# Side-chain replacements in a minibinder against CsoR

The target is the copper-sensing transcriptional repressor CsoR from Actinomycetes.

Target sequence: MTPEALESERAQAQKRALNRLKRARGQLDAVIRAVEEGRRCSDIVTQLAAVNSALQRAGFSVISSTMRDCASNKEQTPEDVEAQFKELEKLFLSLS

Starting binder sequence: GLSPEEEQELRRQFFLRVADLSKSFANNYLEEVAASPKPPDEEAVAQAYRFIELARRVEAAAGDPEAIRAEYDNLIEGHRRFQRLMYRAYSQ

Modelled complex:
């Protein structure tokens, strides 16, 4: 794959992660407004659950984007890569 | 603190959340692959499906203290293999 194509994939992954974060932010803003308006607790909790799901998806995109960045760094040793896998595993489990 | 029954329920819920997280993570990768014009790394795709299967085993075993340890260990190893294959796919 050409260097230009690889850079485009990294840019697309970063954009996906950013867009998911923006979507989650918008959903959280809606929850804040619902609380300010005195909406029912059941409605607020339902909306908050959707925010949690959106943040989880954003987290997956950040992990994938980070992994793509690591995979593009030719200056890393195999030991550096293994350490990054351990940190990414911890990040993955932290989303649970 | 927590009673033994409350602790067991929190552990069960933890394993259910990890199973759900694992399925969602694998599906997120499969969605990215499907949207990409790049030919997929077939081993990474196969491992995504296997990771979902391992997650389903953890889900089924979440309330069984004897079975859950082995199933969780299998899931974590499946995640490690998945990471290596994703890394390979992304380095191409």
């Amino acid at each position: 794959m050409t260097p230009e194509a690889l850079e485009s994939e990294r840019a697309q992954a970063q954009k996906r992660a950013l867009n998911r974060l923006k979507r989650a932010r918008g959903q959280l803003d809606a929850v804040i407004r619902a609380v300010e308006e005195g909406r029912r607790c059941s409605d607020i909790v339902t909306q908050l659950a959707a925010v949690n799901s959106a943040l989880q998806r954003a987290g997956f995109s950040v992990i994938s984007s980070t992994m793509r960045d690591c995979a593009s760094n030719k200056e890393q040793t195999p030991e550096d890569v293994e350490a990054q896998f351990k940190e990414l595993e911890k990040l993955f489990l932290s989303l649970s | 603190g927590l009673s033994p029954e409350e602790e067991q329920e929190l552990r069960r819920q933890f394993f259910l959340r990890v199973a759900d997280l694992s399925k969602s993570f694998a599906n997120n990768y499969l969605e990215e692959v499907a949207a990409s014009p790049k030919p997929p790394d077939e081993e990474a795709v196969a491992q995504a499906y296997r990771f979902i299967e391992l997650a389903r085993r953890v889900e089924a075993a979440a309330g069984d203290p004897e079975a859950i340890r082995a199933e969780y260990d299998n899931l974590i190893e499946g995640h490690r293999r998945f990471q290596r294959l994703m890394y390979r796919a992304y380095s191409q």

Every structure and outcome here is a computational prediction, and none comes from an experiment.

1. Problem: F25, in the binder's first helix, rests against target residues F60, I63 and F92. What does F25D do to the starting design? Solution: It is predicted to destabilize the complex severely, leaving no reliable bound arrangement. Aspartate is short and charged, so it probably cannot cover this hydrophobic patch as a phenyl ring does. The starting design stays.

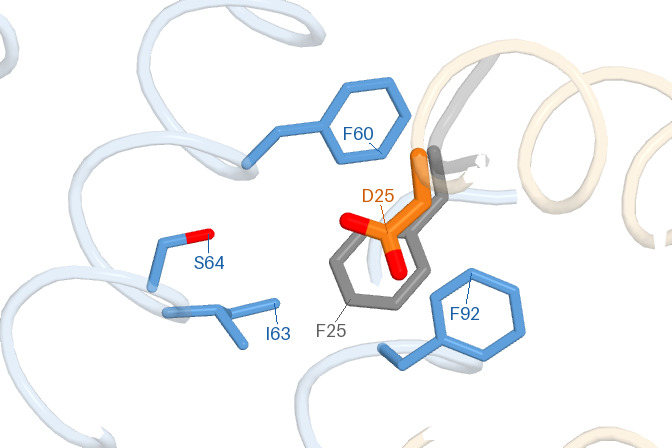
F25D is overlaid on the earlier pose, with the old side chain in gray, the new one in orange and target F60, I63, S64 and F92 in blue. Only one of the repeated predictions is pictured each time, with dashes for its possible hydrogen bonds; the text follows the consensus of the predictions, so the two can differ.

2. Problem: Y87, in the binder's third helix, lies against target C70, A71, V81 and F85. How does Y87N fare? Solution: This candidate is predicted to impair binding greatly and is set aside. It has no dependable placement on the target. Asparagine can form hydrogen bonds, but likely lacks the reach and surface to span these largely nonpolar residues.

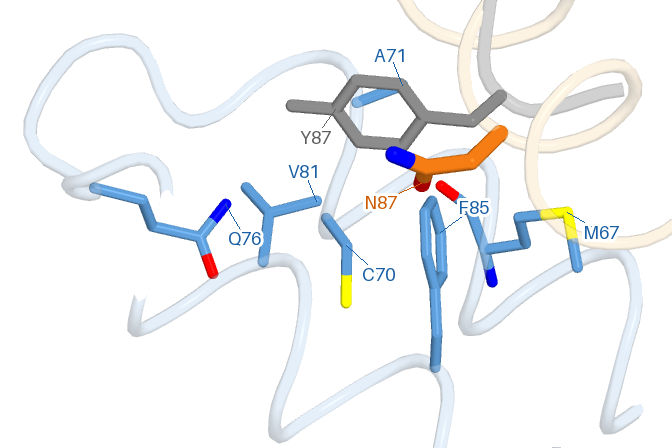
Y87N is overlaid on the earlier pose near target C70, A71, V81 and F85.

3. Problem: Binder Y72, in the third helix, only grazes target L93. What follows from Y72I? Solution: The replacement is predicted to destabilize the complex sharply, with no trustworthy pose, so Y72 stays. So slight a contact does not explain the loss. The tyrosine may instead support the binder's own fold.

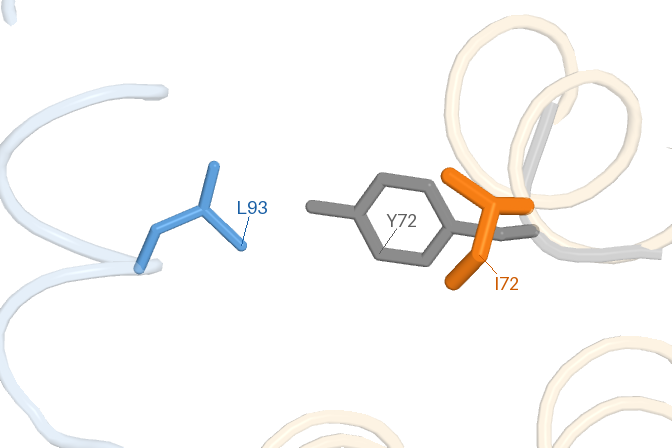
Y72I is overlaid on the earlier pose beside target L93.

4. Problem: One helical turn along, binder I76 sits against target L93. What happens when I76V removes one carbon? Solution: Predicted binding is essentially unchanged, and the starting design remains the best design so far. V76 leaves target L93 and just brushes target E89, while binder Q83 loses its packing against target F85. These small packing differences seem to matter little.

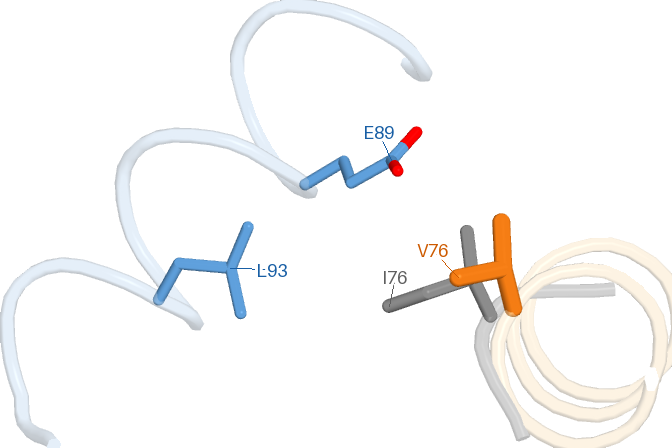
I76V is shown with target E89 and L93.

5. Problem: Return to binder Y72 and its glancing contact with target L93. How does Y72L compare with the best design so far? Solution: It is predicted to impair binding severely, gives no reliable pose and is dropped. Leucine suits helices better than isoleucine, so branching near the backbone is unlikely to explain both results. The missing tyrosine ring or hydroxyl is a more plausible cause.

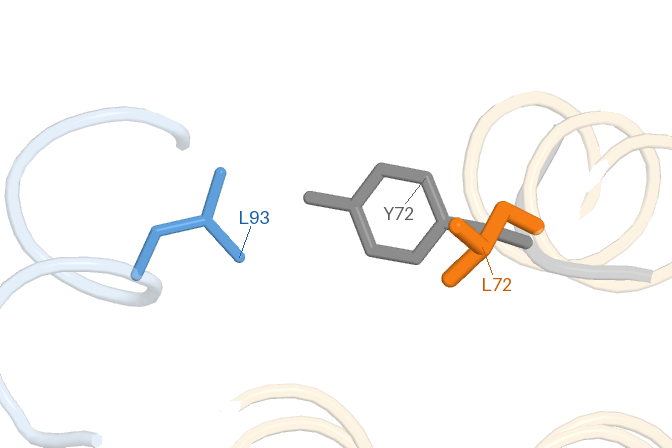
Y72L is overlaid on the earlier pose beside target L93.

6. Problem: Binder D20, in the first helix, has no persistent contact with the target. What does D20N do by removing its charge while keeping its size? Solution: It is predicted to improve binding, and this candidate becomes the best design so far. N20 has no persistent target contact either, so contacts do not explain the gain. A more favorable local charge balance is one possibility.

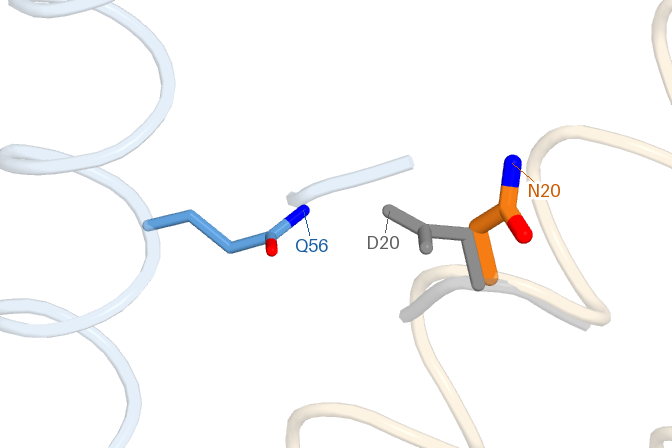
D20N is shown with target Q56.

7. Problem: With D20N carried forward, consider binder R17 in the first helix, which leans on S96, the target's last residue. What is the effect of R17H? Solution: The replacement is predicted to destabilize the complex greatly and is not kept. Yet H17 still meets target S96, and binder E32 and Y90 gain hydrogen bonds to target S64. The contacts leave the loss unexplained, though arginine's positive charge may suit the end of the target chain.

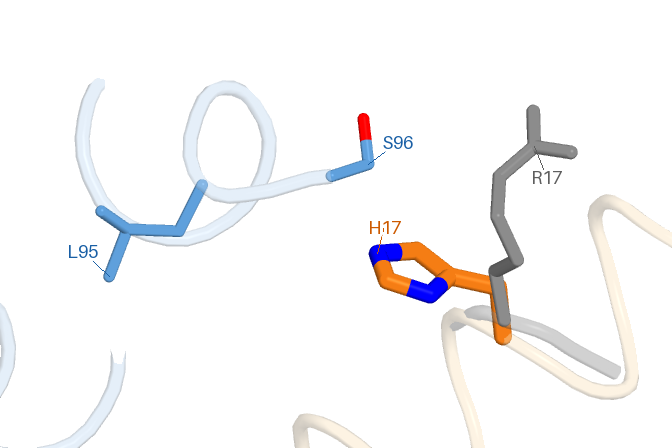
R17H is shown with target L95 and S96.

8. Problem: Binder F25 covers target F60, I63 and F92. What comes of F25G, which introduces no charge? Solution: Glycine is predicted to impair binding drastically, with no credible docked structure, and F25 stays. Together with F25D, this points to the loss of the large hydrophobic ring as the shared cause. Glycine may also loosen the helix.

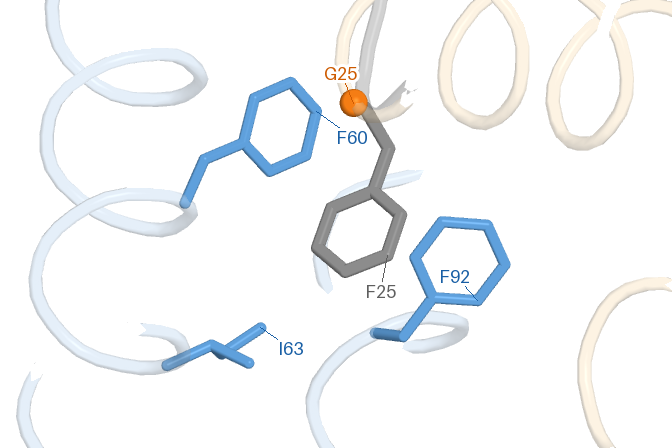
F25G is overlaid on the earlier pose among target F60, I63 and F92.

9. Problem: Near the end of the third helix, binder Y90 lies along target S64, M67 and R68. How does Y90V fare? Solution: It is predicted to destabilize the complex severely and is discarded. No reliable pose emerges. Valine is hydrophobic, but probably too small to replace a flat ring spread across these residues.

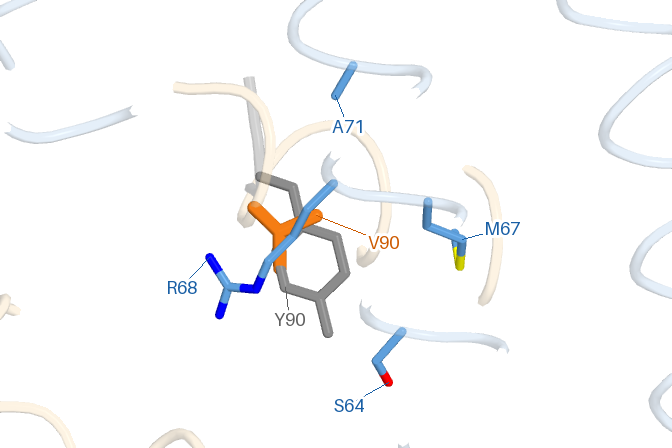
Y90V is overlaid on the earlier pose near target S64, M67, R68 and A71.

10. Problem: Binder R80, in the third helix, forms a salt bridge with target E89. What does R80V do? Solution: This replacement is predicted to impair binding greatly, leaving the binder's placement uncertain, so R80 stays. A short nonpolar side chain cannot pair with glutamate, and the lost charge pair is the likely cost.

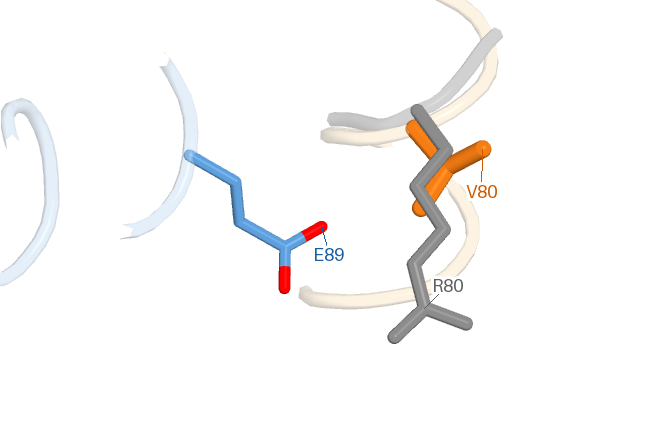
R80V is overlaid on the earlier pose opposite target E89.

11. Problem: In the first helix, binder L21 nestles among target Q56, F60, F92, L95 and S96. What should we expect of L21K? Solution: Lysine is predicted to destabilize the complex sharply and is rejected. The candidate has no dependable pose. Its charged tip would probably have to shed water in a largely hydrophobic site with no acidic partner.

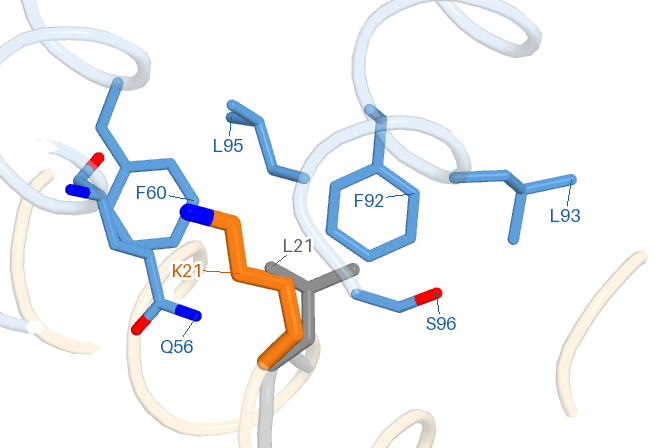
L21K is overlaid on the earlier pose among target Q56, F60, F92, L95 and S96.

12. Problem: Binder R80 pairs with target E89. What happens when R80E reverses the charge? Solution: The reversal is predicted to impair binding severely, yields no trustworthy complex and is not kept. As with valine, the salt bridge cannot form, which may be reason enough. Repulsion between the two glutamates could add to the cost.

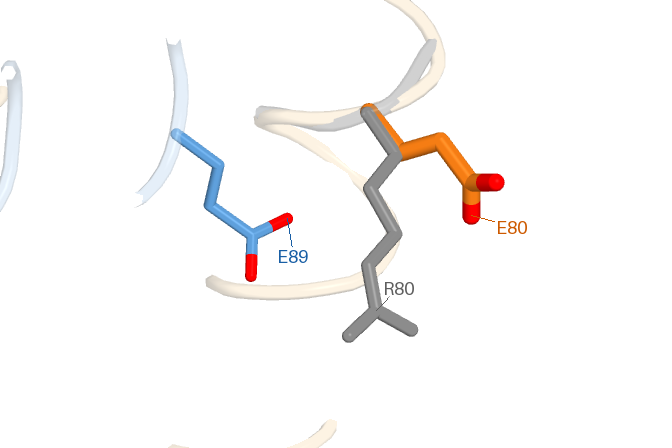
R80E is overlaid on the earlier pose opposite target E89.

13. Problem: Binder I68, in the third helix, makes no lasting contact with the target. What does I68L, a swap between isomers, do? Solution: It is predicted to stabilize the complex and joins D20N in the best design so far. L68 also stays clear of the target, but binder V18 now meets target L93, and binder Y87 meets target M67. Leucine may act indirectly, by favoring the helix or adjusting how the binder's helices fit together.

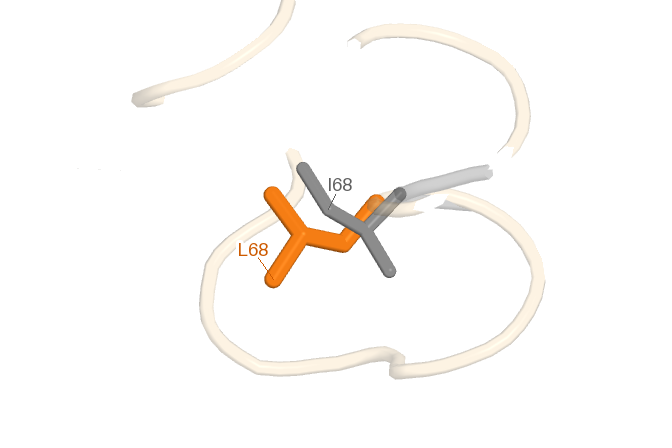
I68L is shown with no target residue near enough to draw.

14. Problem: Binder N28, in the first helix, hydrogen-bonds to target R20 and touches target F60. How does N28S fare? Solution: It is predicted to impair binding greatly, with no reliable bound structure, so N28 stays. Serine is also polar, but it is shorter and probably cannot reach the arginine while also covering the ring.

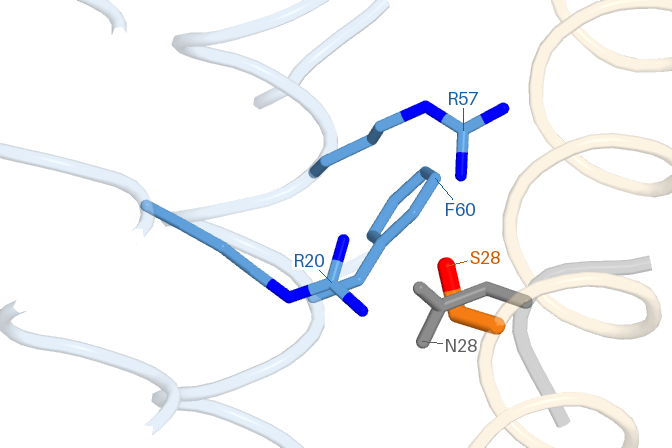
N28S is shown with target R20, R57 and F60.

15. Problem: Binder Y90 spans target S64, M67 and R68. What follows from Y90Q, which supplies a flexible polar side chain? Solution: Glutamine is predicted to destabilize the complex drastically and is set aside, its pose unresolved. Since neither valine nor glutamine substitutes for tyrosine, the broad aromatic face seems important, perhaps along with its hydroxyl.

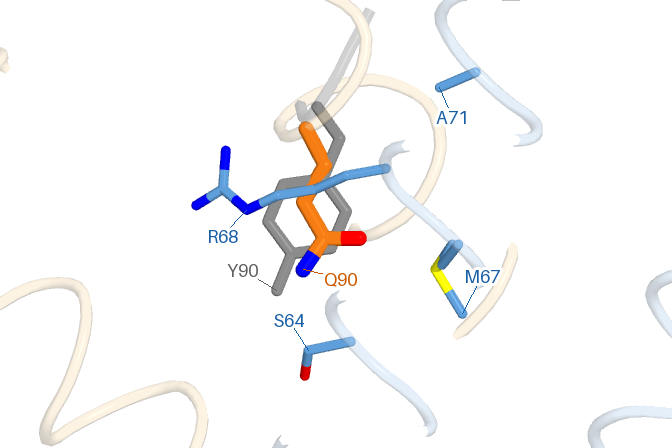
Y90Q is overlaid on the earlier pose near target S64, M67, R68 and A71.

16. Problem: In the best design so far, binder R80 both lies against target E89 and forms a salt bridge with it. What does R80Y do? Solution: The candidate is predicted to impair binding severely, lacks a credible pose and is dropped. Nonpolar, acidic and aromatic replacements all lose here, which suggests that bulk cannot stand in for the positive charge.

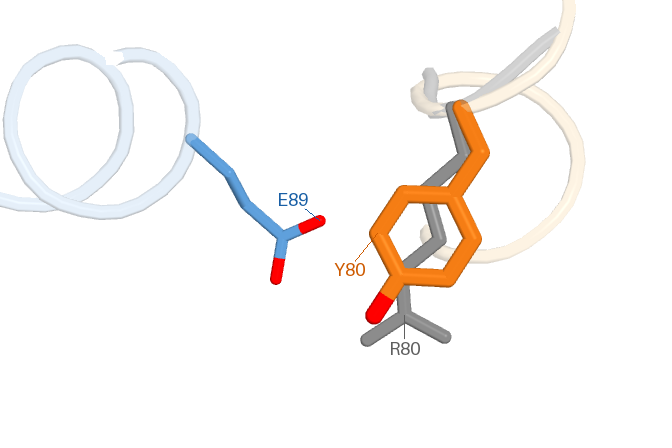
R80Y is overlaid on the earlier pose opposite target E89.

17. Problem: Binder Q83, in the third helix, touches target M67 and F85 and hydrogen-bonds to the latter's backbone. What comes of Q83F? Solution: It is predicted to improve binding and is carried forward with D20N and I68L. F83 gives up the hydrogen bond but contacts target I63, M67, F85, L88 and F92. Binder F25 adds contacts with target G59 and L95, and binder Y29 reaches target F60. Meanwhile binder L21 and S24 leave target F60, and binder F51 leaves target F92. Filling this hydrophobic hollow with a ring probably outweighs what is lost.

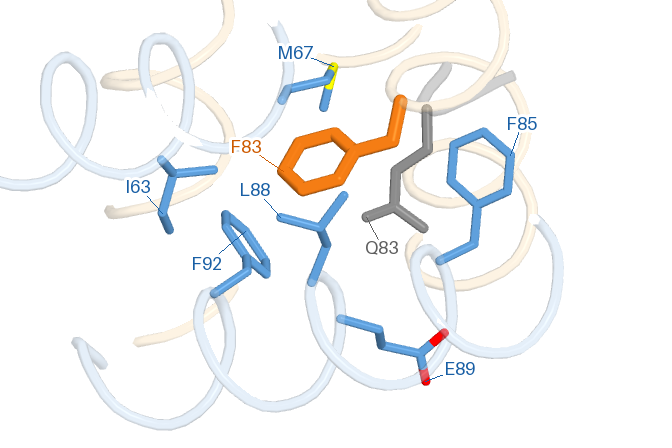
Q83F is shown among target I63, M67, F85, L88, E89 and F92.

18. Problem: Binder R17 still rests on target S96. How does R17Y fare? Solution: It is predicted to destabilize the complex greatly, and R17 stays. Y17 keeps the contact with target S96 and adds a hydrogen bond to its backbone. Binder S24 gains a hydrogen bond to target Q56, and binder E32 and F51 meet target F60 and F92, respectively. However, binder F25 loses target G59 and L95, and binder F83 loses target F85. Looser central packing may contribute, but the feature shared with R17H is the loss of arginine's long, charged side chain.

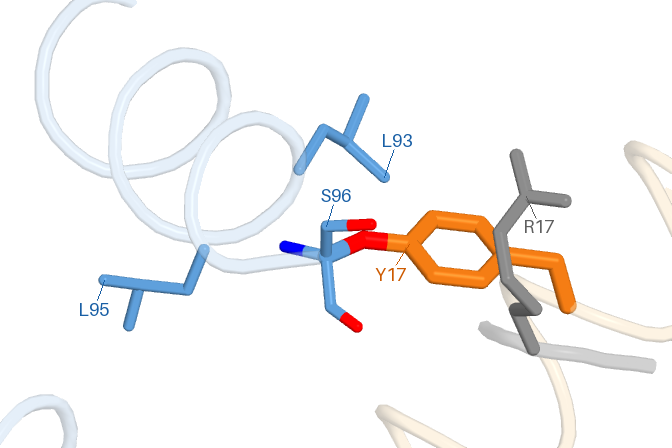
R17Y is shown with target L93, L95 and S96.

The best design overall carries D20N, I68L and Q83F. Together these replacements are predicted to improve binding greatly over the start, and the interface is modelled with confidence.

Final binder sequence: GLSPEEEQELRRQFFLRVANLSKSFANNYLEEVAASPKPPDEEAVAQAYRFIELARRVEAAAGDPEALRAEYDNLIEGHRRFFRLMYRAYSQ

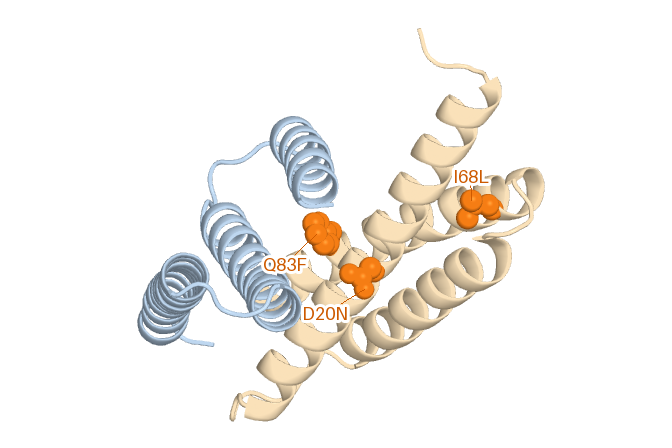
The whole final complex is shown with the target in pale blue, the binder in pale orange and the side chains that differ from the start as orange spheres.

What, then, does this target want from a binder? The predictions favor large hydrophobic side chains over the surface formed by target F60, I63, M67, F85, L88, F92 and L95. The binder supplies L21 and F25 from its first helix and F83 from its third, with Y87 and Y90 extending the aromatic cover around target M67. Introducing charge at binder position 21 or 25, or a smaller nonaromatic residue at 25, 87 or 90, is predicted to impair binding greatly.

Around that center, the predictions favor polar side chains with suitable reach and charge: binder R80 opposite target E89, binder N28 beside target R20, and binder R17 at target S96. They disfavor shortening N28 or exchanging either arginine for the residues tried, even when new hydrogen bonds appear. The final model also has salt bridges from binder E31, E32, K38 and R84 to target R57, R68, E9 and E82, respectively, although no candidate tests them.

Positions with little or no target contact matter too, perhaps through the binder's own structure and charge. There the predictions favor asparagine at binder position 20, leucine at 68, and tyrosine over isoleucine or leucine at 72.